# Binder design review: the IAA32 PB1 domain

The target is the PB1 domain of auxin-responsive protein IAA32 from Arabidopsis thaliana.

Target sequence: YAYVKVNLDGLVVGRKVCLVDQGAYATLALQLNDMFGMQTVSGLRLFQTESEFSLVYRDREGIWRNVGDVPWKEFVESVDRMRIARR

Starting minibinder sequence: SMTVDDVLETLGDLLERIKRNPKLALKGWTKIPGLPGFNVEMRQIPGGAVVKIYDKKTGERTFVHLELLDEYPNLLMASEVSEAELEALAAQ

A model of the two together, with the target as the first chain:
């Protein structure tokens, strides 16, 4: 299974998420909110314009990119780890 | 009151201290004291540790794989694992 490391900036403890179980960006957003949303005032609300959080990932080349800009399959093939950062 | 996340942060601090001073390294499975409400056992493995957490109040048992990330000093990755996966990690 494709487990990917993810952290929320400011928290010492990160988690791994299985991308096979997600299948889509919306499902990934729900899972990450389940893992980290209680550490925030209003939840992560990823991919919403008003959210104070952005989701970024480091690809296999070491380059940080925004999650959601490419088709899901391309993302899964290239992701090394994710980071939830404040905008 | 102390939560599982509080337990994991304490264990991360311990792993960081061991990294700085290897004389503090744990031998085999070690009971970790000073965690009110929990019975915690930890075993070092390459790159981190494996942990068994027993919540005395709920009776819940949690098995965790801890990894120290070198990209973010003091960042600890925690993954809940099955007991079988925990034993496999411990055997390496």
């Amino acid at each position: 299974y494709a487990y990917v490391k993810v952290n929320l900036d400011g928290l010492v403890v990160g988690r791994k998420v299985c991308l096979v179980d997600q299948g889509a960006y919306a499902t990934l957003a729900l899972q990450l909110n389940d893992m980290f949303g209680m550490q925030t005032v209003s939840g992560l609300r990823l991919f919403q314009t008003e959210s104070e959080f952005s989701l970024v990932y480091r690809d296999r080349e070491g380059i940080w990119r925004n999650v959601g800009d490419v088709p899901w399959k391309e993302f899964v093939e290239s992701v090394d780890r994710m980071r939830i950062a404040r905008r | 009151s102390m939560t599982v996340d509080d337990v994991l942060e304490t264990l991360g601090d311990l792993l960081e201290r061991i990294k700085r001073n290897p004389k503090l390294a744990l031998k085999g499975w070690t009971k970790i004291p000073g965690l009110p409400g929990f019975n915690v056992e930890m075993r070092q493995i390459p790159g981190g540790a494996v942990v068994k957490i027993y919540d005395k109040k709920t009776g819940e048992r949690t098995f965790v794989h801890l990894e120290l990330l070198d990209e973010y000093p003091n960042l600890l990755m925690a993954s809940e694992v099955s007991e079988a996966e925990l034993e496999a990690l411990a055997a390496q």

All structures and binding outcomes described here are computed predictions, not measurements.

## The binder's third strand and adjoining loop

Round 1. Our model suggests that histidine 65 to arginine, in the binder's third strand, probably hinders recognition of the target. Neither version can be placed reliably on the target, so contacts offer no explanation. The starting design remains the reference.

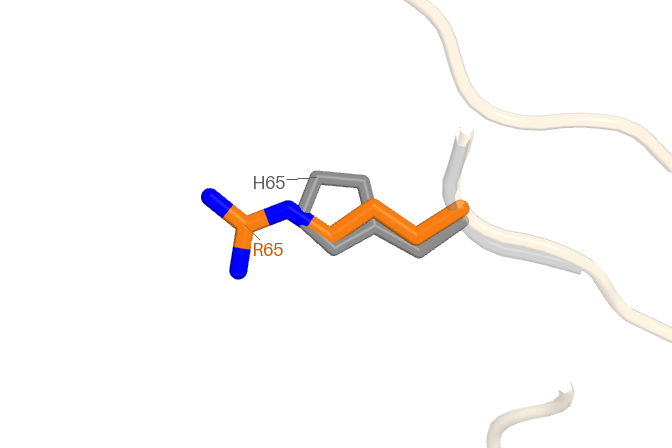
Histidine 65 to arginine, with the old binder overlaid on the new pose, the old side chain gray and the new orange; target residues, otherwise blue, are too distant to appear. Dashes in these pictures mark polar contacts in a single prediction; some don't hold up in repeat predictions, and the text doesn't count them.

Round 2. The variant changes leucine 69 to aspartate; predicted affinity increases greatly, and it becomes the reference. The binder now has a defined pose, with this loop residue forming salt bridges to target Lys5 and Arg81. A carboxylate likely suits that basic pair far better than a hydrocarbon does.

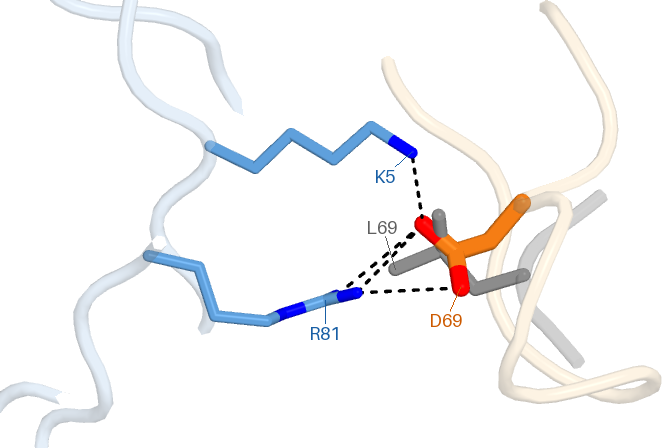
Leucine 69 to aspartate, with target Lys5 and Arg81.

## The fourth strand and the loop before it

Round 3. Consider leucine 76 to valine. Predicted affinity is raised, and the substitution is kept. Both residues pair the binder's fourth strand with target Val12 and Gly14 through backbone hydrogen bonds. Valine also rests against Val12, which may explain its particular advantage over leucine.

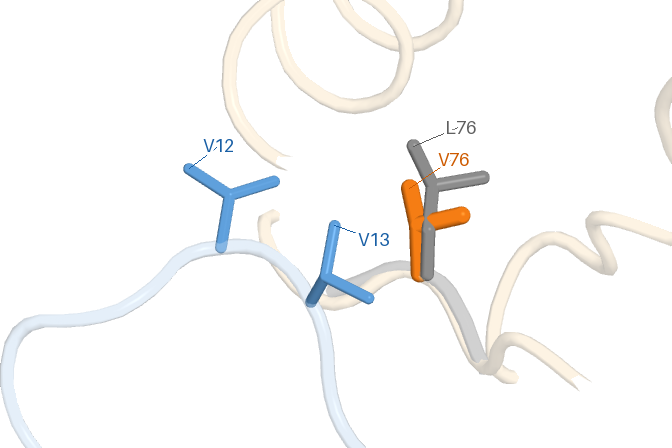
Leucine 76 to valine, with target Val12 and Val13.

Round 4. Our model suggests that asparagine 74 to aspartate has little effect on recognition, so the reference stands. Either loop residue only grazes target Val12, and the new charge finds no partner.

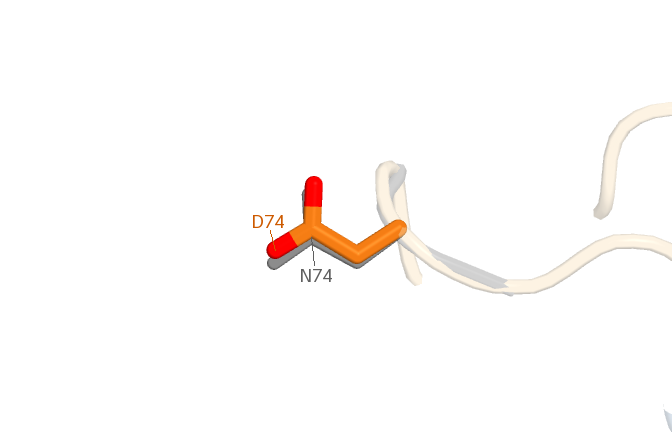
Asparagine 74 to aspartate, with no target residue near enough to show.

## The first helix, strands and loop together

Round 5. The variant combines glutamate 9 to leucine, aspartate 70 to glutamine and valine 76 to tryptophan; predicted affinity increases, and all three enter the reference.

In the binder's first helix, Leu9 gives up glutamate's hydrogen bonds to the backbone of target Val12 and Val13, and lies against Leu11, Val13 and Gln39. Binder Gln70 loses a salt bridge to target Lys5, while Trp76 keeps the strand pairing without valine's packing. Elsewhere, binder Asp6 replaces Asp5 in contacting target Gln39, and binder Glu16 and Leu75 meet target Val12 and Val13, respectively. This round cannot credit any one substitution.

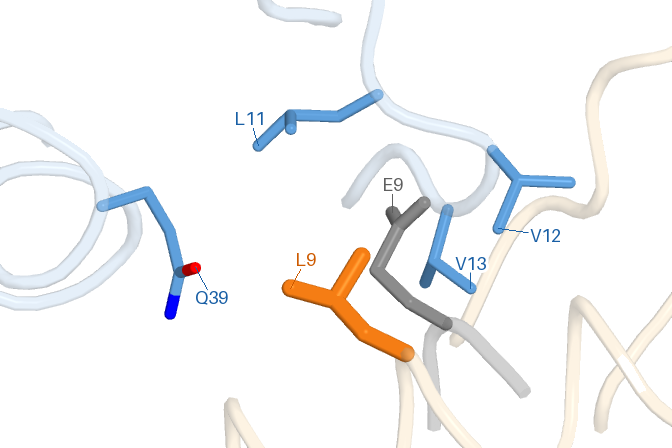
Glutamate 9 to leucine, with target Leu11, Val12, Val13 and Gln39.

Round 6. Consider glutamate 16 to leucine, asparagine 74 to aspartate and serine 79 to glutamate. Predicted affinity is about level with the reference, and none is kept. Binder positions 16 and 74 meet target Val12 as before. Binder Glu79 gains a salt bridge to target Lys16 as Glu67 loses its own, possibly an even exchange.

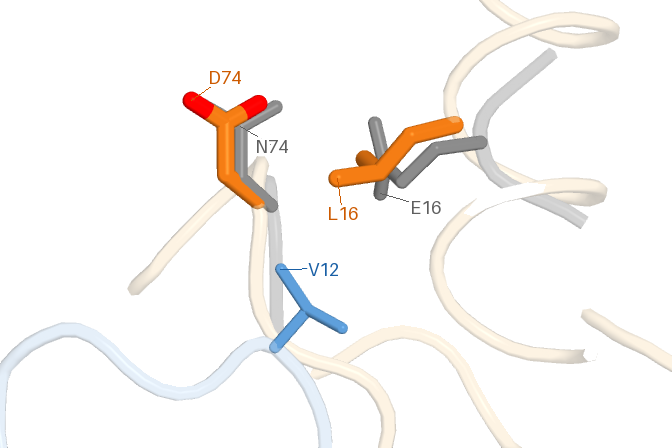
Glutamate 16 to leucine and asparagine 74 to aspartate, with target Val12.

Round 7. Our model suggests that leucine 9 to glutamate, aspartate 13 to lysine and tryptophan 76 to valine together leave recognition much the same. The reference stays. The two reversions recover their earlier contacts with target Val12, and binder Lys13 also settles against it. These gains may offset contacts lost by binder Asp6, Glu16 and Leu75.

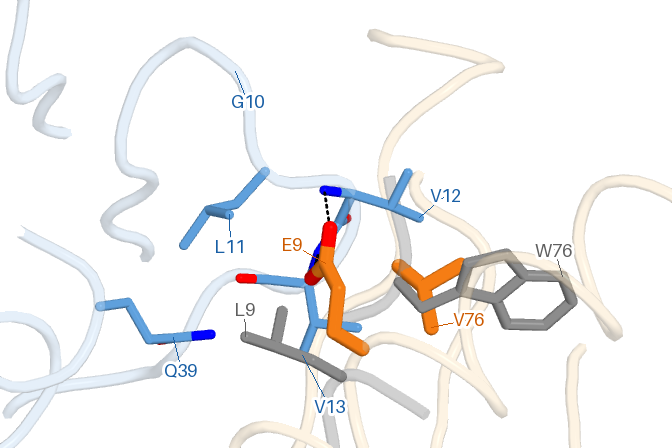
Leucine 9 to glutamate and tryptophan 76 to valine, with target Gly10 through Val13 and Gln39.

Round 8. The variant combines aspartate 6 to tyrosine, leucine 9 to glutamate and glutamate 67 to tryptophan; predicted affinity decreases, and it is set aside. Binder Glu9 regains its hydrogen bonds, but Tyr6 loses the one to target Gln39, and Trp67 merely leans on target Lys16 where glutamate paired with its charge. Either loss could contribute.

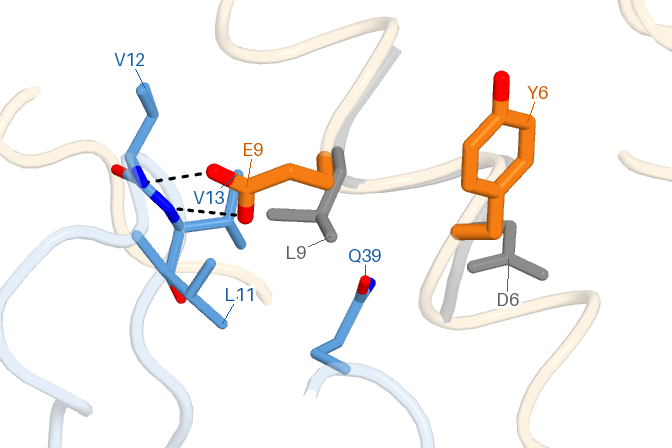
Leucine 9 to glutamate and aspartate 6 to tyrosine, with target Leu11, Val12, Val13 and Gln39.

Round 9. Consider glutamate 16 to tryptophan, tyrosine 72 to tryptophan and asparagine 74 to phenylalanine. Predicted affinity is sharply lowered, and the reference holds. Binder Trp72 extends from target Arg81 to Trp64 and Arg83, while Trp16 and Phe74 find no new partners. Binder Glu67 loses its salt bridge to target Lys16, although the contacts do not readily explain so large a fall.

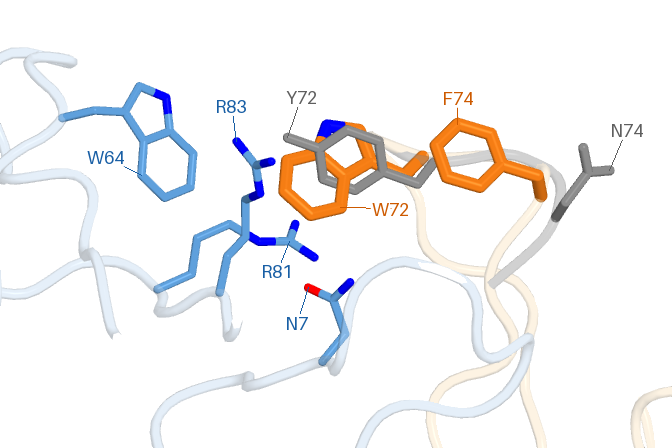
Tyrosine 72 to tryptophan and asparagine 74 to phenylalanine, with target Asn7, Trp64, Arg81 and Arg83.

## The face of the first helix

Round 10. Our model suggests that leucine 9 to glutamate alone hardly affects recognition, and leucine stays. Glutamate trades packing against target Val13 and Gln39 for contact with Val12 and hydrogen bonds to the target backbone. The arrangements seem comparable, so Leu9 alone is unlikely to explain round 5.

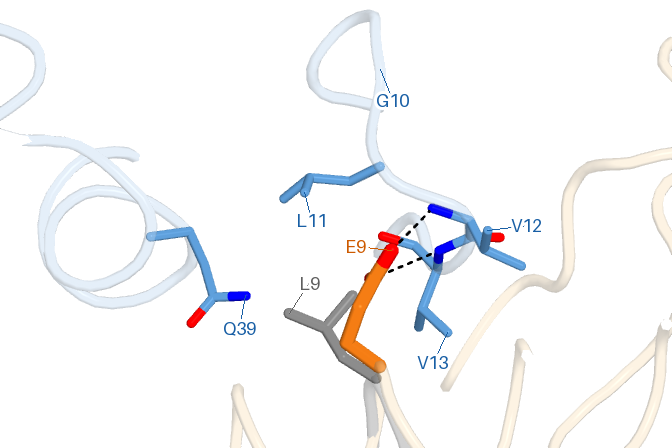
Leucine 9 to glutamate, with target Gly10 through Val13 and Gln39.

Round 11. The variant changes leucine 8 to tyrosine; predicted affinity roughly matches the reference, which is retained. The ring reaches target Val13 and Arg15, which leucine only brushes. However, binder Leu9 and Glu16 lose contact with target Leu11 and Val12, respectively, perhaps cancelling the gain.

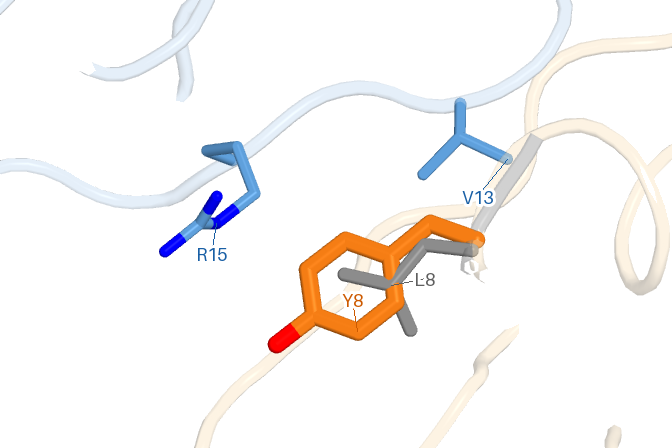
Leucine 8 to tyrosine, with target Val13 and Arg15.

Round 12. Consider glycine 12 to isoleucine on the binder. Predicted affinity is lowered, so glycine stays. Isoleucine adds packing against target Val13, but binder Asp6 and Leu9 both let go of target Gln39, and Leu9 also leaves Leu11. Glycine may let the helix sit in a way that a branched side chain obstructs.

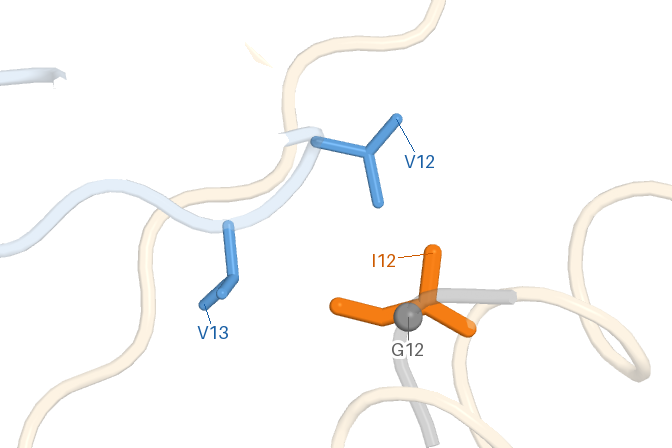
Binder glycine 12 to isoleucine, with target Val12 and Val13.

Round 13. Our model suggests that glutamate 16 to tyrosine makes little difference to recognition, and it is not adopted. Tyrosine has no lasting contact with the target, but binder Leu75 takes up packing against target Val12, which may compensate for losing glutamate's contact there.

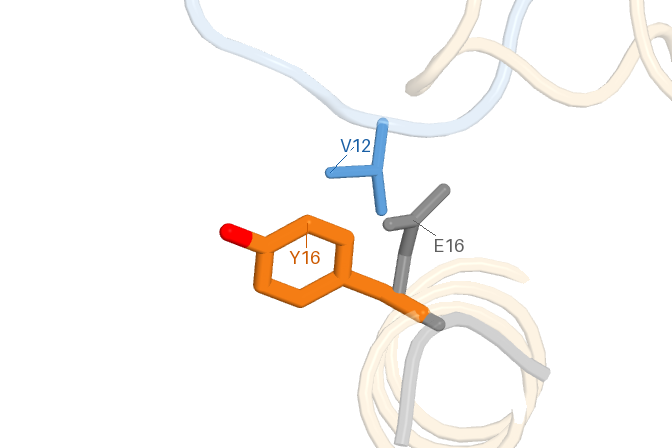
Glutamate 16 to tyrosine, with target Val12.

## The loop and the paired strand

Round 14. The variant changes tyrosine 72 to glutamate; predicted affinity is about equal, leaving the reference in place. Packing against target Arg81 gives way to a salt bridge with Arg83, while the binder's helix sheds some contacts. This basic surface appears to accept either a ring or an acid.

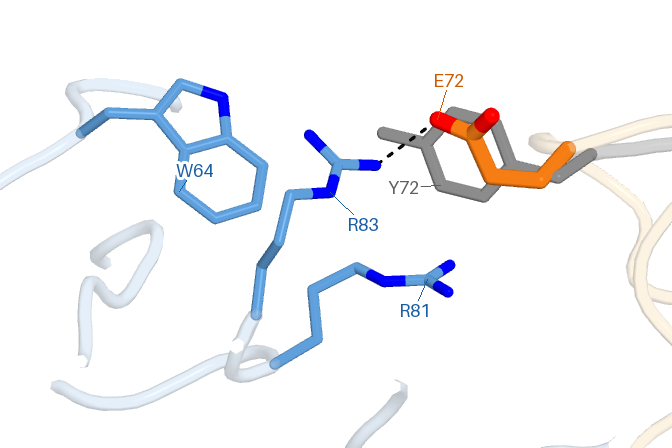
Tyrosine 72 to glutamate, with target Trp64, Arg81 and Arg83.

Round 15. Consider tryptophan 76 to isoleucine. Predicted affinity is lowered, and tryptophan is retained. The backbone bonds to target Val12 and Gly14 survive, but the binder's helix loses contacts with target Gln39 and Val12. Tryptophan may therefore help indirectly, through the seating of the helix.

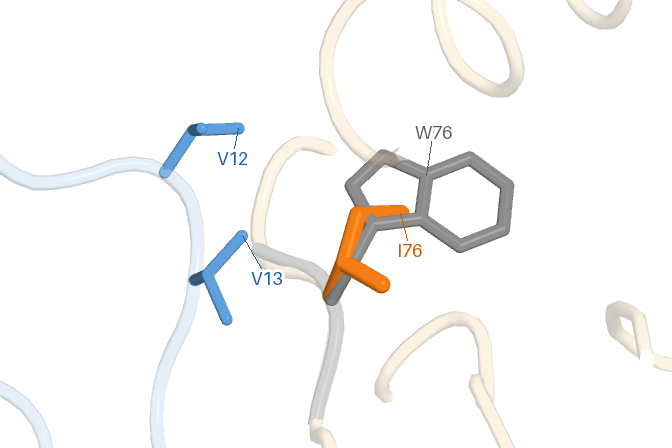
Tryptophan 76 to isoleucine, with target Val12 and Val13.

Round 16. Our model suggests that aspartate 69 to glutamate, asparagine 74 to tryptophan and methionine 77 to serine together severely hinder recognition. None is carried forward.

Binder Glu69 holds target Arg81 but misses Lys5, and binder Glu71 loses its bridge to Arg81. Serine cannot reproduce methionine's packing across target Lys5, Gly14 and Arg15, while binder Trp74 remains peripheral. Weaker charge pairing and lost packing are both plausible causes, and they cannot be separated here.

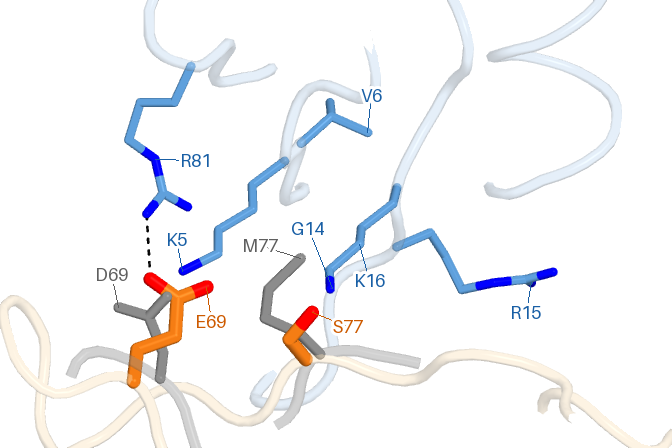
Methionine 77 to serine and aspartate 69 to glutamate, with target Lys5, Val6, Gly14 through Lys16 and Arg81.

## Around target Val12

Round 17. The variant combines leucine 9 to glutamate, asparagine 74 to aspartate and tryptophan 76 to valine; predicted affinity decreases, and the reference stands. Binder Glu9 and Val76 recover their contacts with target Val12, while binder Asp6, Glu16 and Leu75 lose their target contacts.

The first two substitutions are each roughly neutral alone, which casts suspicion on removing tryptophan. Yet round 7 tolerates the same reversions alongside Lys13, so the effect seems to depend on context.

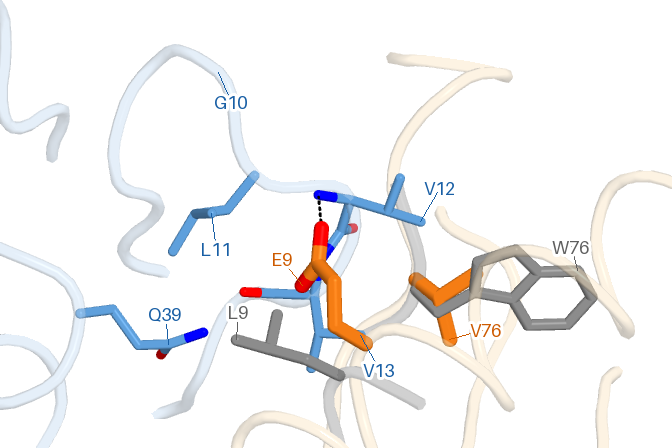
Leucine 9 to glutamate and tryptophan 76 to valine, with target Gly10 through Val13 and Gln39.

Round 18. Consider aspartate 13 to leucine. Predicted affinity is essentially neither raised nor lowered, and aspartate stays. Leucine packs against target Val12, which aspartate scarcely reaches, but binder Leu9 loses its own packing. Contact seems simply to move along the helix.

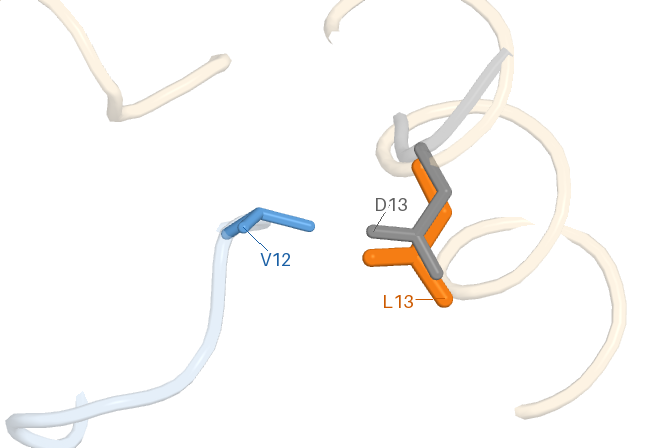
Aspartate 13 to leucine, with target Val12.

## The whole interface

The best design of the series is the round 5 variant, predicted to bind far better than the start and with a confidently modelled interface. It differs from the start by carrying Leu9, Asp69, Gln70 and Trp76.

Final sequence: SMTVDDVLLTLGDLLERIKRNPKLALKGWTKIPGLPGFNVEMRQIPGGAVVKIYDKKTGERTFVHLELDQEYPNLWMASEVSEAELEALAAQ

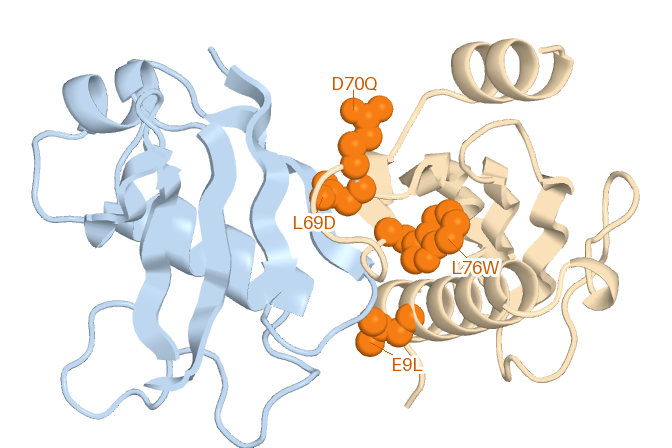
The final complex, with the target pale blue, the binder pale orange and side chains that differ from the start as orange spheres.

The predictions favor acidic binder residues facing the target's basic ones. The clearest case is Asp69, bridging target Lys5 and Arg81. In the model, binder Glu71 also pairs with target Arg58 and Arg81, Glu67 with Lys16, and Asp5 with Arg15, though none of these three is tested alone.

They also favor a binder strand paired with target Val12 and Gly14 through the backbone of positions 76 and 78. At 76, valine outranks leucine and tryptophan outranks isoleucine. Hydrophobic Leu75 and Met77 supply the binder's neighboring packing. On its helix, position 12 prefers glycine to isoleucine, position 9 accepts leucine or glutamate, Asp6 offers a hydrogen bond to target Gln39, and positions 8, 13 and 16 tolerate the single substitutions tried.

The predictions argue against bulk at binder position 12, against loading 16, 72 and 74 with large aromatics together, and against combinations that give up Asp6 and Glu67, or Asp69 and Met77. Extra packing on the helix brings no predicted benefit when it displaces neighboring contacts.